Researcher: The target is an HPr family phosphocarrier protein from Bacillota, possibly just one domain of it.

Target sequence: MVEEKVVLDNDIGLMGRPAANFIQTAKKFLADVYLERDHKVFNGKSIMSVLSMGAGKGAKFTLRTDGPDEKEALEALLTYLKHDITLY

Starting binder: DEEEEIEEIFDELIDFIDELFDIVEEEEGVDLSELREFLKDFEEDFEEEYENFGPEELIRAIINFAIFLLELLAEKLNQ

In silico complex, binder last:
């Protein structure tokens, strides 16, 4: 299990197209993907769960991956959240 | 039981959205396979989480998802 703290810097946060792209990226990996915010845990492969987290601009949460490819999953999702998400 | 009524309304909503997607794909010539995949995913998540949510949380989840679908649909139609 690996994890990293994230701060969202895009205007709409993890919603709309950003949320769709996050989910599609997460589903490429075997590892479980979790988002932890305000002592609640959300399933990062579930659109219902990600939307319910309601993470807007400046939201802080922990990204956690756990499985055979957990390091690759964490790196891919961090790259998306820290770099690609701000383009859209 | 309020949760059962919400689930029945949700099932009817899913059927309506599927029909709407058929019409939009035919009339606009767009590919909505991405939206259909999210619709399927949300339906499965809703059925698994239904008993863990109260009525207000279920309604909020449906509203959040509807907004999400409309944003993606607008994106497809503006291409």
């Amino acid at each position: 299990m690996v994890e990293e703290k994230v701060v969202l810097d895009n205007d709409i946060g993890l919603m709309g197209r950003p949320a769709a792209n996050f989910i599609q990226t997460a589903k490429k990996f075997l590892a479980d993907v979790y988002l932890e915010r305000d002592h609640k845990v959300f399933n990062g492969k579930s659109i219902m769960s990600v939307l319910s987290m309601g993470a807007g601009k400046g939201a802080k949460f922990t990204l956690r991956t756990d499985g055979p490819d957990e390091k690759e999953a964490l790196e891919a999702l961090l790259t998306y959240l820290k770099h690609d998400i701000t383009l859209y | 039981d309020e949760e059962e009524e919400i689930e029945e309304i949700f099932d009817e909503l899913i059927d309506f959205i599927d029909e709407l997607f058929d019409i939009v794909e035919e009339e606009e010539g767009v590919d909505l396979s991405e939206l259909r995949e999210f619709l399927k995913d949300f339906e499965e998540d809703f059925e698994e989480e239904y008993e863990n949510f109260g009525p207000e949380e279920l309604i909020r989840a449906i509203i959040n998802f509807a907004i999400f679908l409309l944003e993606l649909l607008a994106e497809k139609l503006n291409q």

Where is the site?

Modeller: It is a mostly helical surface, with a nonpolar patch formed by the target's Ala20, Ile23, Ile47, Met48 and Leu51. Around that lie Arg17, Gln24, Lys27 and Ser52, plus Gly16 and Ser46 in loops. The binder meets it mainly through helices 2 and 3. All structures and outcomes here are computed predictions, untested by experiment.

Researcher: Is the binder's Asn64Ala mutant stronger or weaker than the parent, our best design so far?

Modeller: Neither; it is predicted to be about on par. In helix 3, asparagine and alanine both just graze the target's Leu51, so the amide seems to contribute little. The starting design remains the parent.

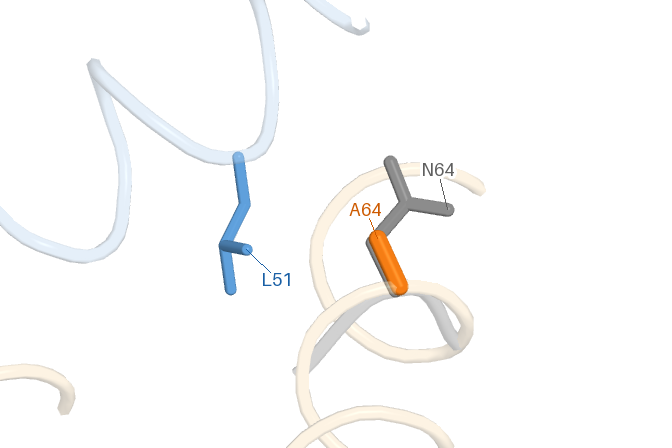
Asn64Ala beside the target's Leu51, with the old side chain gray, the new one orange and target residues blue. Only one of the repeated predictions is pictured each time, with dashes for its possible hydrogen bonds; some don't hold up in repeat predictions, and the text doesn't count them.

Researcher: Does Phe42Leu strengthen the binder's hold?

Modeller: No, predicted binding gets weaker. Both side chains reach from helix 2 to the target's Ile47 and Met48, but the smaller leucine may cover them less fully than the ring.

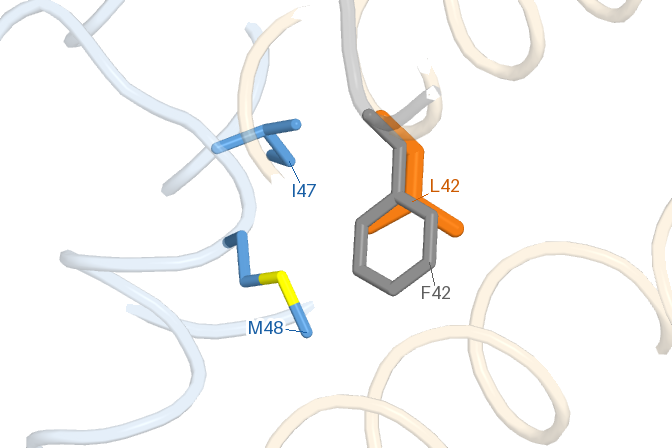
Phe42Leu with the target's Ile47 and Met48.

Researcher: Does Glu49Leu make it a weaker binder?

Modeller: No, a stronger one in the prediction, and it becomes the parent. The helix 2 glutamate only brushes the target's Met48, leucine makes no consistent contact, and the binder's Phe46 stops packing against Met48. The contacts don't explain the gain, though removing a charge beside a nonpolar patch may help.

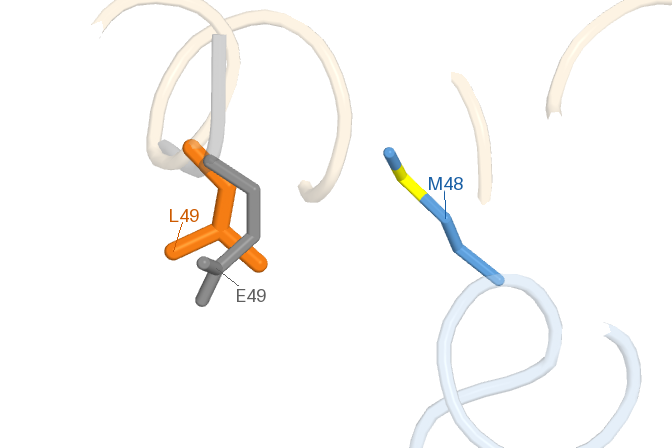
Glu49Leu with the target's Met48.

Researcher: Suppose Phe68Tyr goes in. What happens to binding?

Modeller: Predicted binding falls sharply. Phe68, in helix 3, lies against the target's Gly16, Ala20, Ile47 and Leu51, whereas the mutant cannot be placed reliably. That snug, nonpolar spot probably has no room or partner for a hydroxyl.

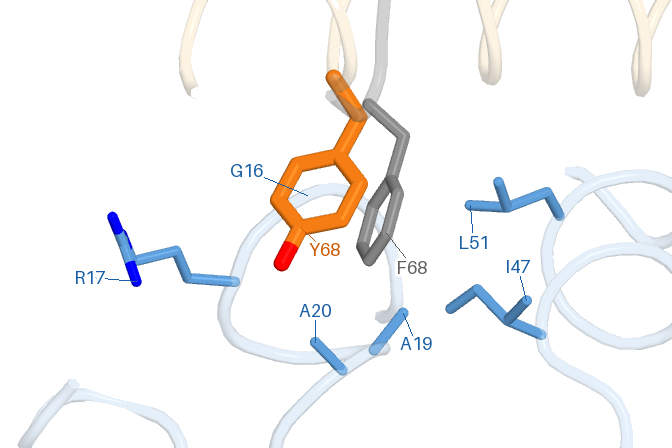
Phe68Tyr with target residues including Gly16, Ala20, Ile47 and Leu51.

Researcher: True or false: Phe53Leu changes binding very little.

Modeller: False; predicted binding improves, so the parent now carries Glu49Leu/Phe53Leu. Phenylalanine in this binder loop rests on the target's Met48, while leucine hardly reaches it. Less contact is no obvious reason for a gain, but a smaller side chain might let the helices settle better.

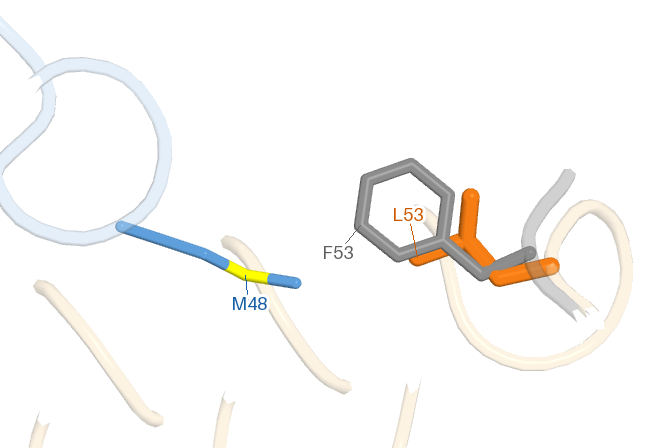
Phe53Leu with the target's Met48.

Researcher: Would Phe46Leu be preferred over the parent?

Modeller: No, the parent is expected to bind better. In helix 2, leucine packs against the target's Met48, which the ring now only skims, and the binder's Leu49 joins it. However, the binder's Phe42 loses the target's Ile47, which may cost more than those contacts return.

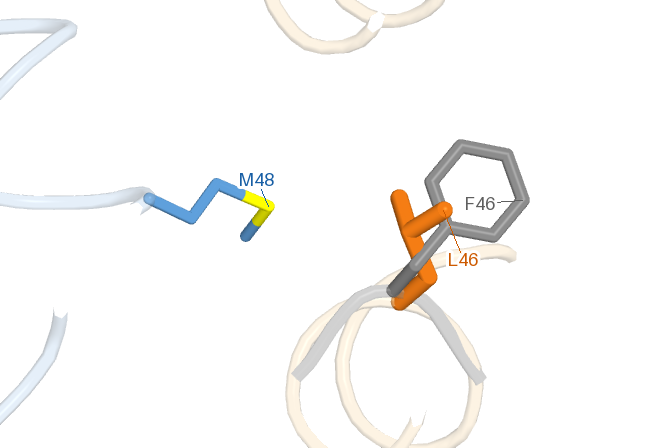
Phe46Leu with the target's Met48.

Researcher: Is Asp45Glu stronger or weaker?

Modeller: Neither; the model puts it about level, so the parent stays. Asp45, in helix 2, hydrogen bonds to the target's Ser46 and lies against Met48. Glutamate keeps both interactions, adding packing against Ser46 and a hydrogen bond to the Met48 backbone, with no clear benefit.

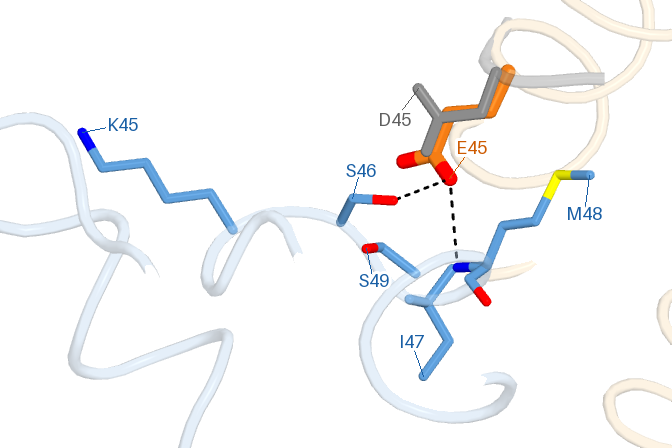
Asp45Glu with target residues including Ser46 and Met48.

Researcher: Does Asp45Thr strengthen the hold?

Modeller: No, modelled binding gets far weaker. Threonine still meets the target's Met48 but loses the Ser46 hydrogen bond. The binder's Leu49 and Phe65 gain contact with Met48, while its Phe42 leaves the target's Ile47. Since glutamate is tolerated, a carboxylate that reaches Ser46 appears to matter.

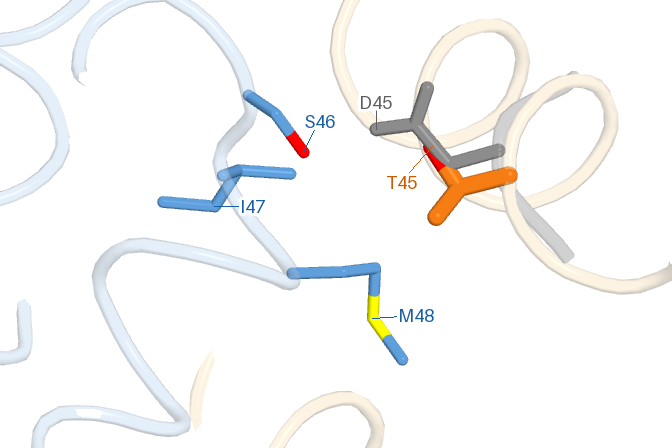
Asp45Thr with the target's Ser46, Ile47 and Met48.

Researcher: Does Phe68Leu make it weaker?

Modeller: Yes, much weaker by prediction. Leucine keeps the target's Gly16 and Ile47 but misses Ala20 and Leu51, and the binder's Phe42 also loses Ile47. The binder's Leu49 and Ala61 newly meet the target's Met48 and Ser52, and its Glu57 forms a salt bridge with the target's Lys40. These gains apparently cannot replace the ring's coverage.

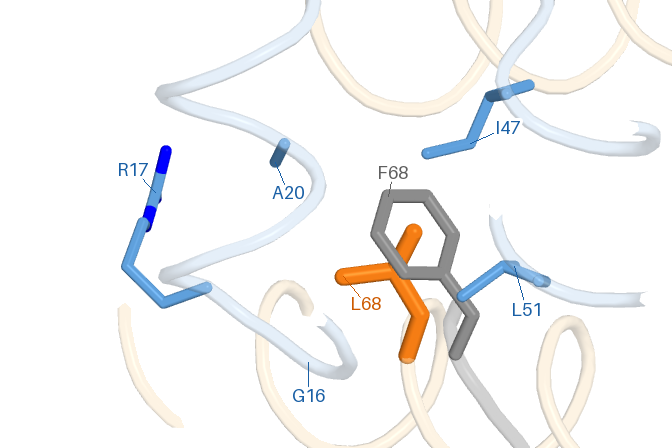
Phe68Leu with the target's Gly16, Arg17, Ala20, Ile47 and Leu51.

Researcher: What happens with Glu75Ser?

Modeller: Computed binding decreases. Glu75, in helix 3, forms a salt bridge with the target's Arg17. Serine, short and uncharged, makes no lasting target contact, which likely accounts for the loss.

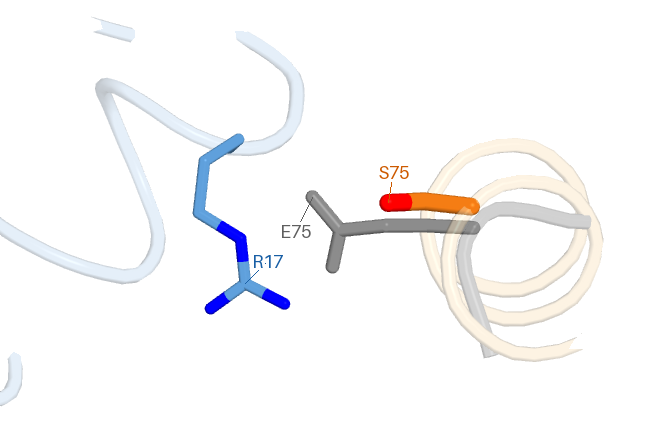
Glu75Ser with the target's Arg17.

Researcher: True or false: now that the parent has Leu53, Phe68Tyr changes binding very little.

Modeller: False; predicted binding again deteriorates badly. Phenylalanine's fit against the target's Gly16, Ala20, Ile47 and Leu51 gives way to an uncertain placement, so the loop change doesn't seem to make the hydroxyl any more welcome.

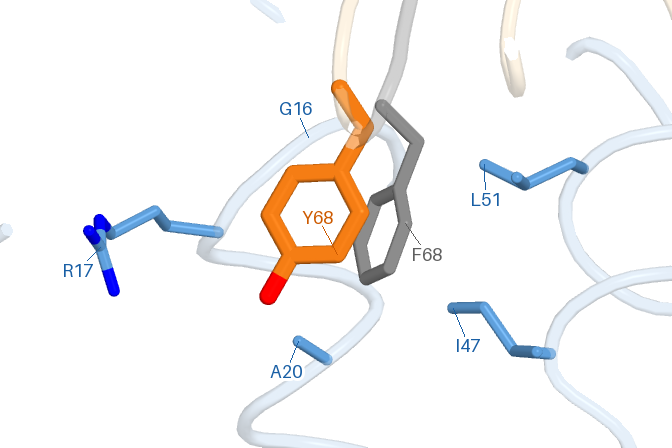
Phe68Tyr with the target's Gly16, Arg17, Ala20, Ile47 and Leu51.

Researcher: Would Glu71Met be preferred?

Modeller: No; neither is predicted to bind better, and the parent stands. Methionine in helix 3 settles against the target's Gly16, which glutamate scarcely reaches. This extra contact at the patch's edge seems to be worth little.

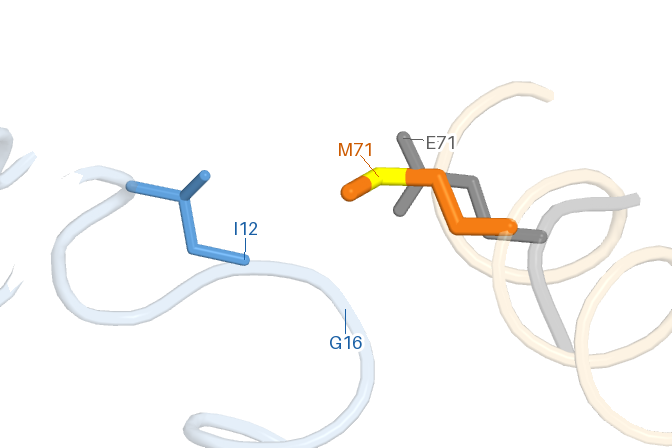
Glu71Met with the target's Ile12 and Gly16.

Researcher: Is Phe38Ile stronger or weaker?

Modeller: Far weaker, the prediction says. Phe38, in helix 2, spans the target's Ala20, Ile23, Gln24 and Ile47, while isoleucine yields no trustworthy binding arrangement. A shorter, branched side chain probably cannot fill the ring's space.

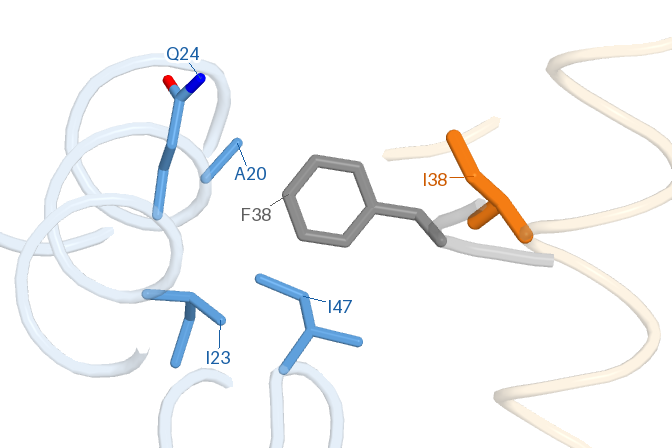
Phe38Ile with the target's Ala20, Ile23, Gln24 and Ile47.

Researcher: Does Glu75Asp strengthen the hold?

Modeller: No, binding is expected to weaken. The salt bridge with the target's Arg17 survives, so charge alone doesn't explain it. Aspartate is one carbon shorter and less suited to helices, and either could matter.

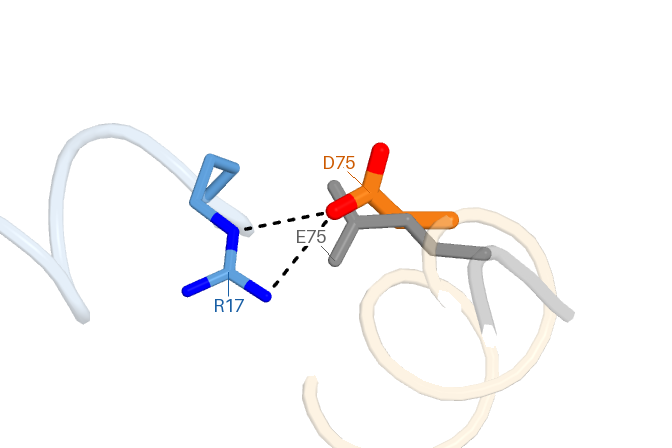
Glu75Asp with the target's Arg17.

Researcher: Does Phe68Ile make it weaker?

Modeller: Yes, predicted binding is far weaker. The model finds no dependable placement once the ring leaves the target's Gly16, Ala20, Ile47 and Leu51. As with leucine, being nonpolar is seemingly not enough.

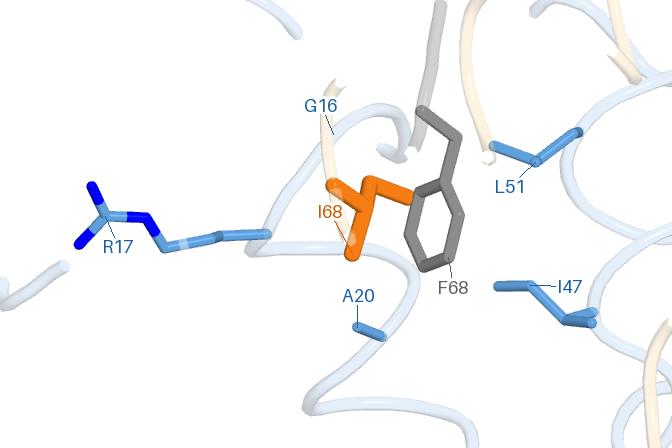
Phe68Ile with the target's Gly16, Arg17, Ala20, Ile47 and Leu51.

Researcher: And if Phe68Met is introduced?

Modeller: Modelled binding drops steeply. Methionine retains the target's Gly16, Ala20 and Ile47 but loses Leu51. The binder's Leu49, Glu57 and Ala61 gain the same contacts as in Phe68Leu, and its Lys76 no longer sits near the like-charged target Arg17. Even so, a flexible chain seems a poor substitute for a broad, rigid ring.

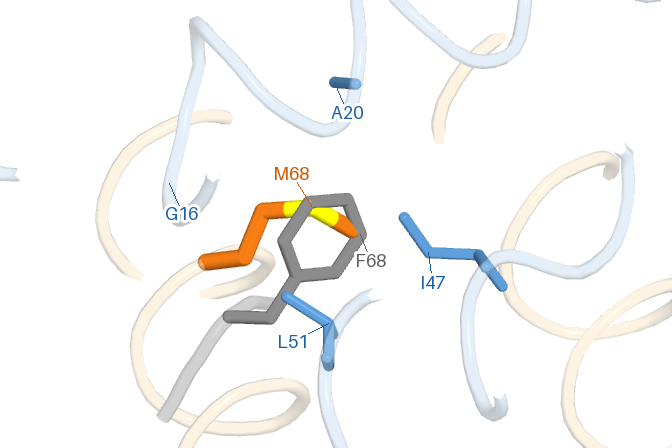
Phe68Met with the target's Gly16, Ala20, Ile47 and Leu51.

Researcher: True or false: Phe38Tyr changes binding very little.

Modeller: False; computed binding deteriorates greatly. Tyrosine hydrogen bonds to the target's Gln24 and Ala20 backbone and still lies against Ala20 and Ile47, but loses Ile23. The binder's Leu49 gains the target's Met48, while its Phe42 and Asp45 lose their packing on Ile47 and Met48, respectively. Accommodating the hydroxyl may shift helix 2.

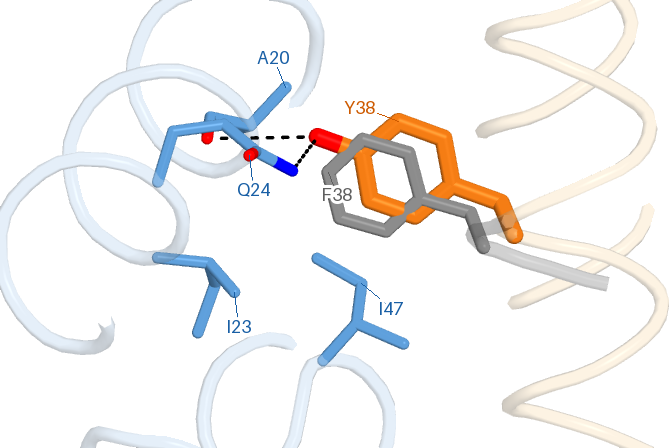
Phe38Tyr with the target's Ala20, Ile23, Gln24 and Ile47.

Researcher: Would Leu53Tyr be preferred?

Modeller: No, the parent is predicted to bind much better. The loop residue trades a faint contact with the target's Met48 for one with Ser52. The binder's Phe65 gains Met48, but its Phe42 loses the target's Ile47. With leucine also beating phenylalanine, aromatic bulk here may disturb the fit, and the hydroxyl could add to that.

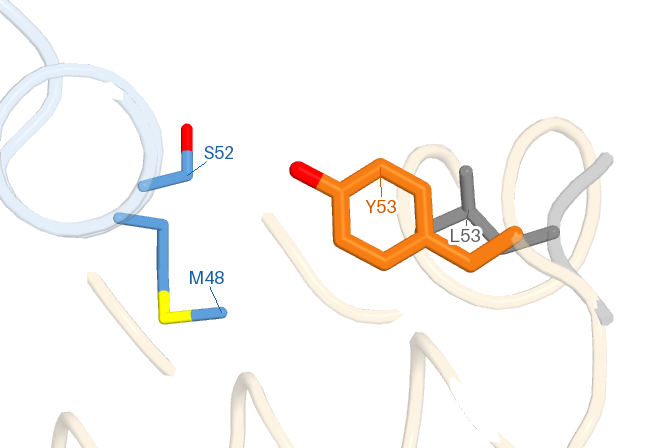
Leu53Tyr with the target's Met48 and Ser52.

Researcher: Is Phe68Asn stronger or weaker?

Modeller: Much weaker in the model, with no reliable placement. A small polar amide is presumably ill suited to replace the ring against the target's Gly16, Ala20, Ile47 and Leu51.

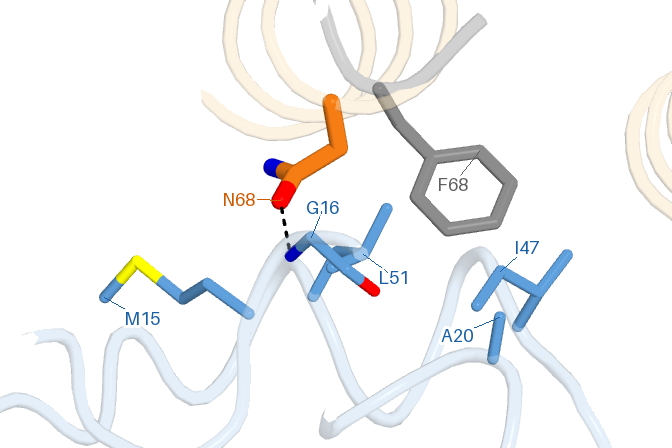
Phe68Asn with the target's Met15, Gly16, Ala20, Ile47 and Leu51.

Researcher: Which design is best overall?

Modeller: Glu49Leu/Phe53Leu. It is predicted to bind far better than the start, with a confidently modelled interface.

Final sequence: DEEEEIEEIFDELIDFIDELFDIVEEEEGVDLSELREFLKDFEEDFEELYENLGPEELIRAIINFAIFLLELLAEKLNQ

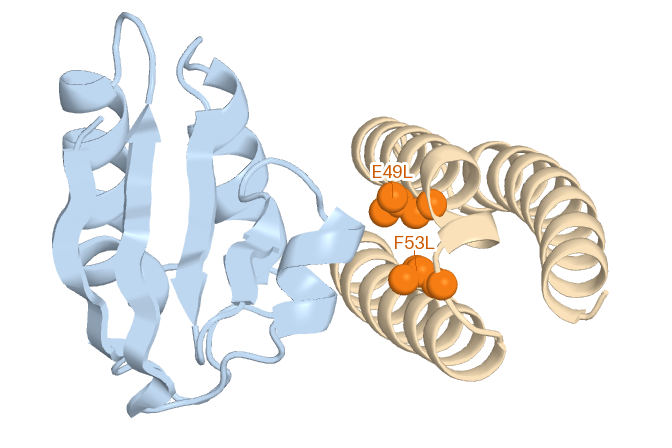
The whole final complex, with the target pale blue, the binder pale orange and side chains that differ from the start as orange spheres.

Researcher: So what does this target want from a binder?

Modeller: The predictions favor phenylalanine at binder positions 38 and 68, covering the target's nonpolar patch around Ala20 and Ile47. They also prefer it to leucine at 42 and 46. Around that core, they favor aspartate or glutamate at 45 for the target's Ser46, and glutamate at 75 for its Arg17. The binder's Glu34 and Asp41 pair with the target's Arg17 and Lys27, and its Phe65 and Leu72 add packing, but their importance is untested. Leucine is favored at binder positions 49 and 53, despite little direct contact.

The predictions argue against tyrosine or smaller side chains at 38 and 68, aromatic rings at 53, threonine at 45 and shortening 75. They also caution against trusting added contacts, especially when the binder's Phe42 slips off the target's Ile47.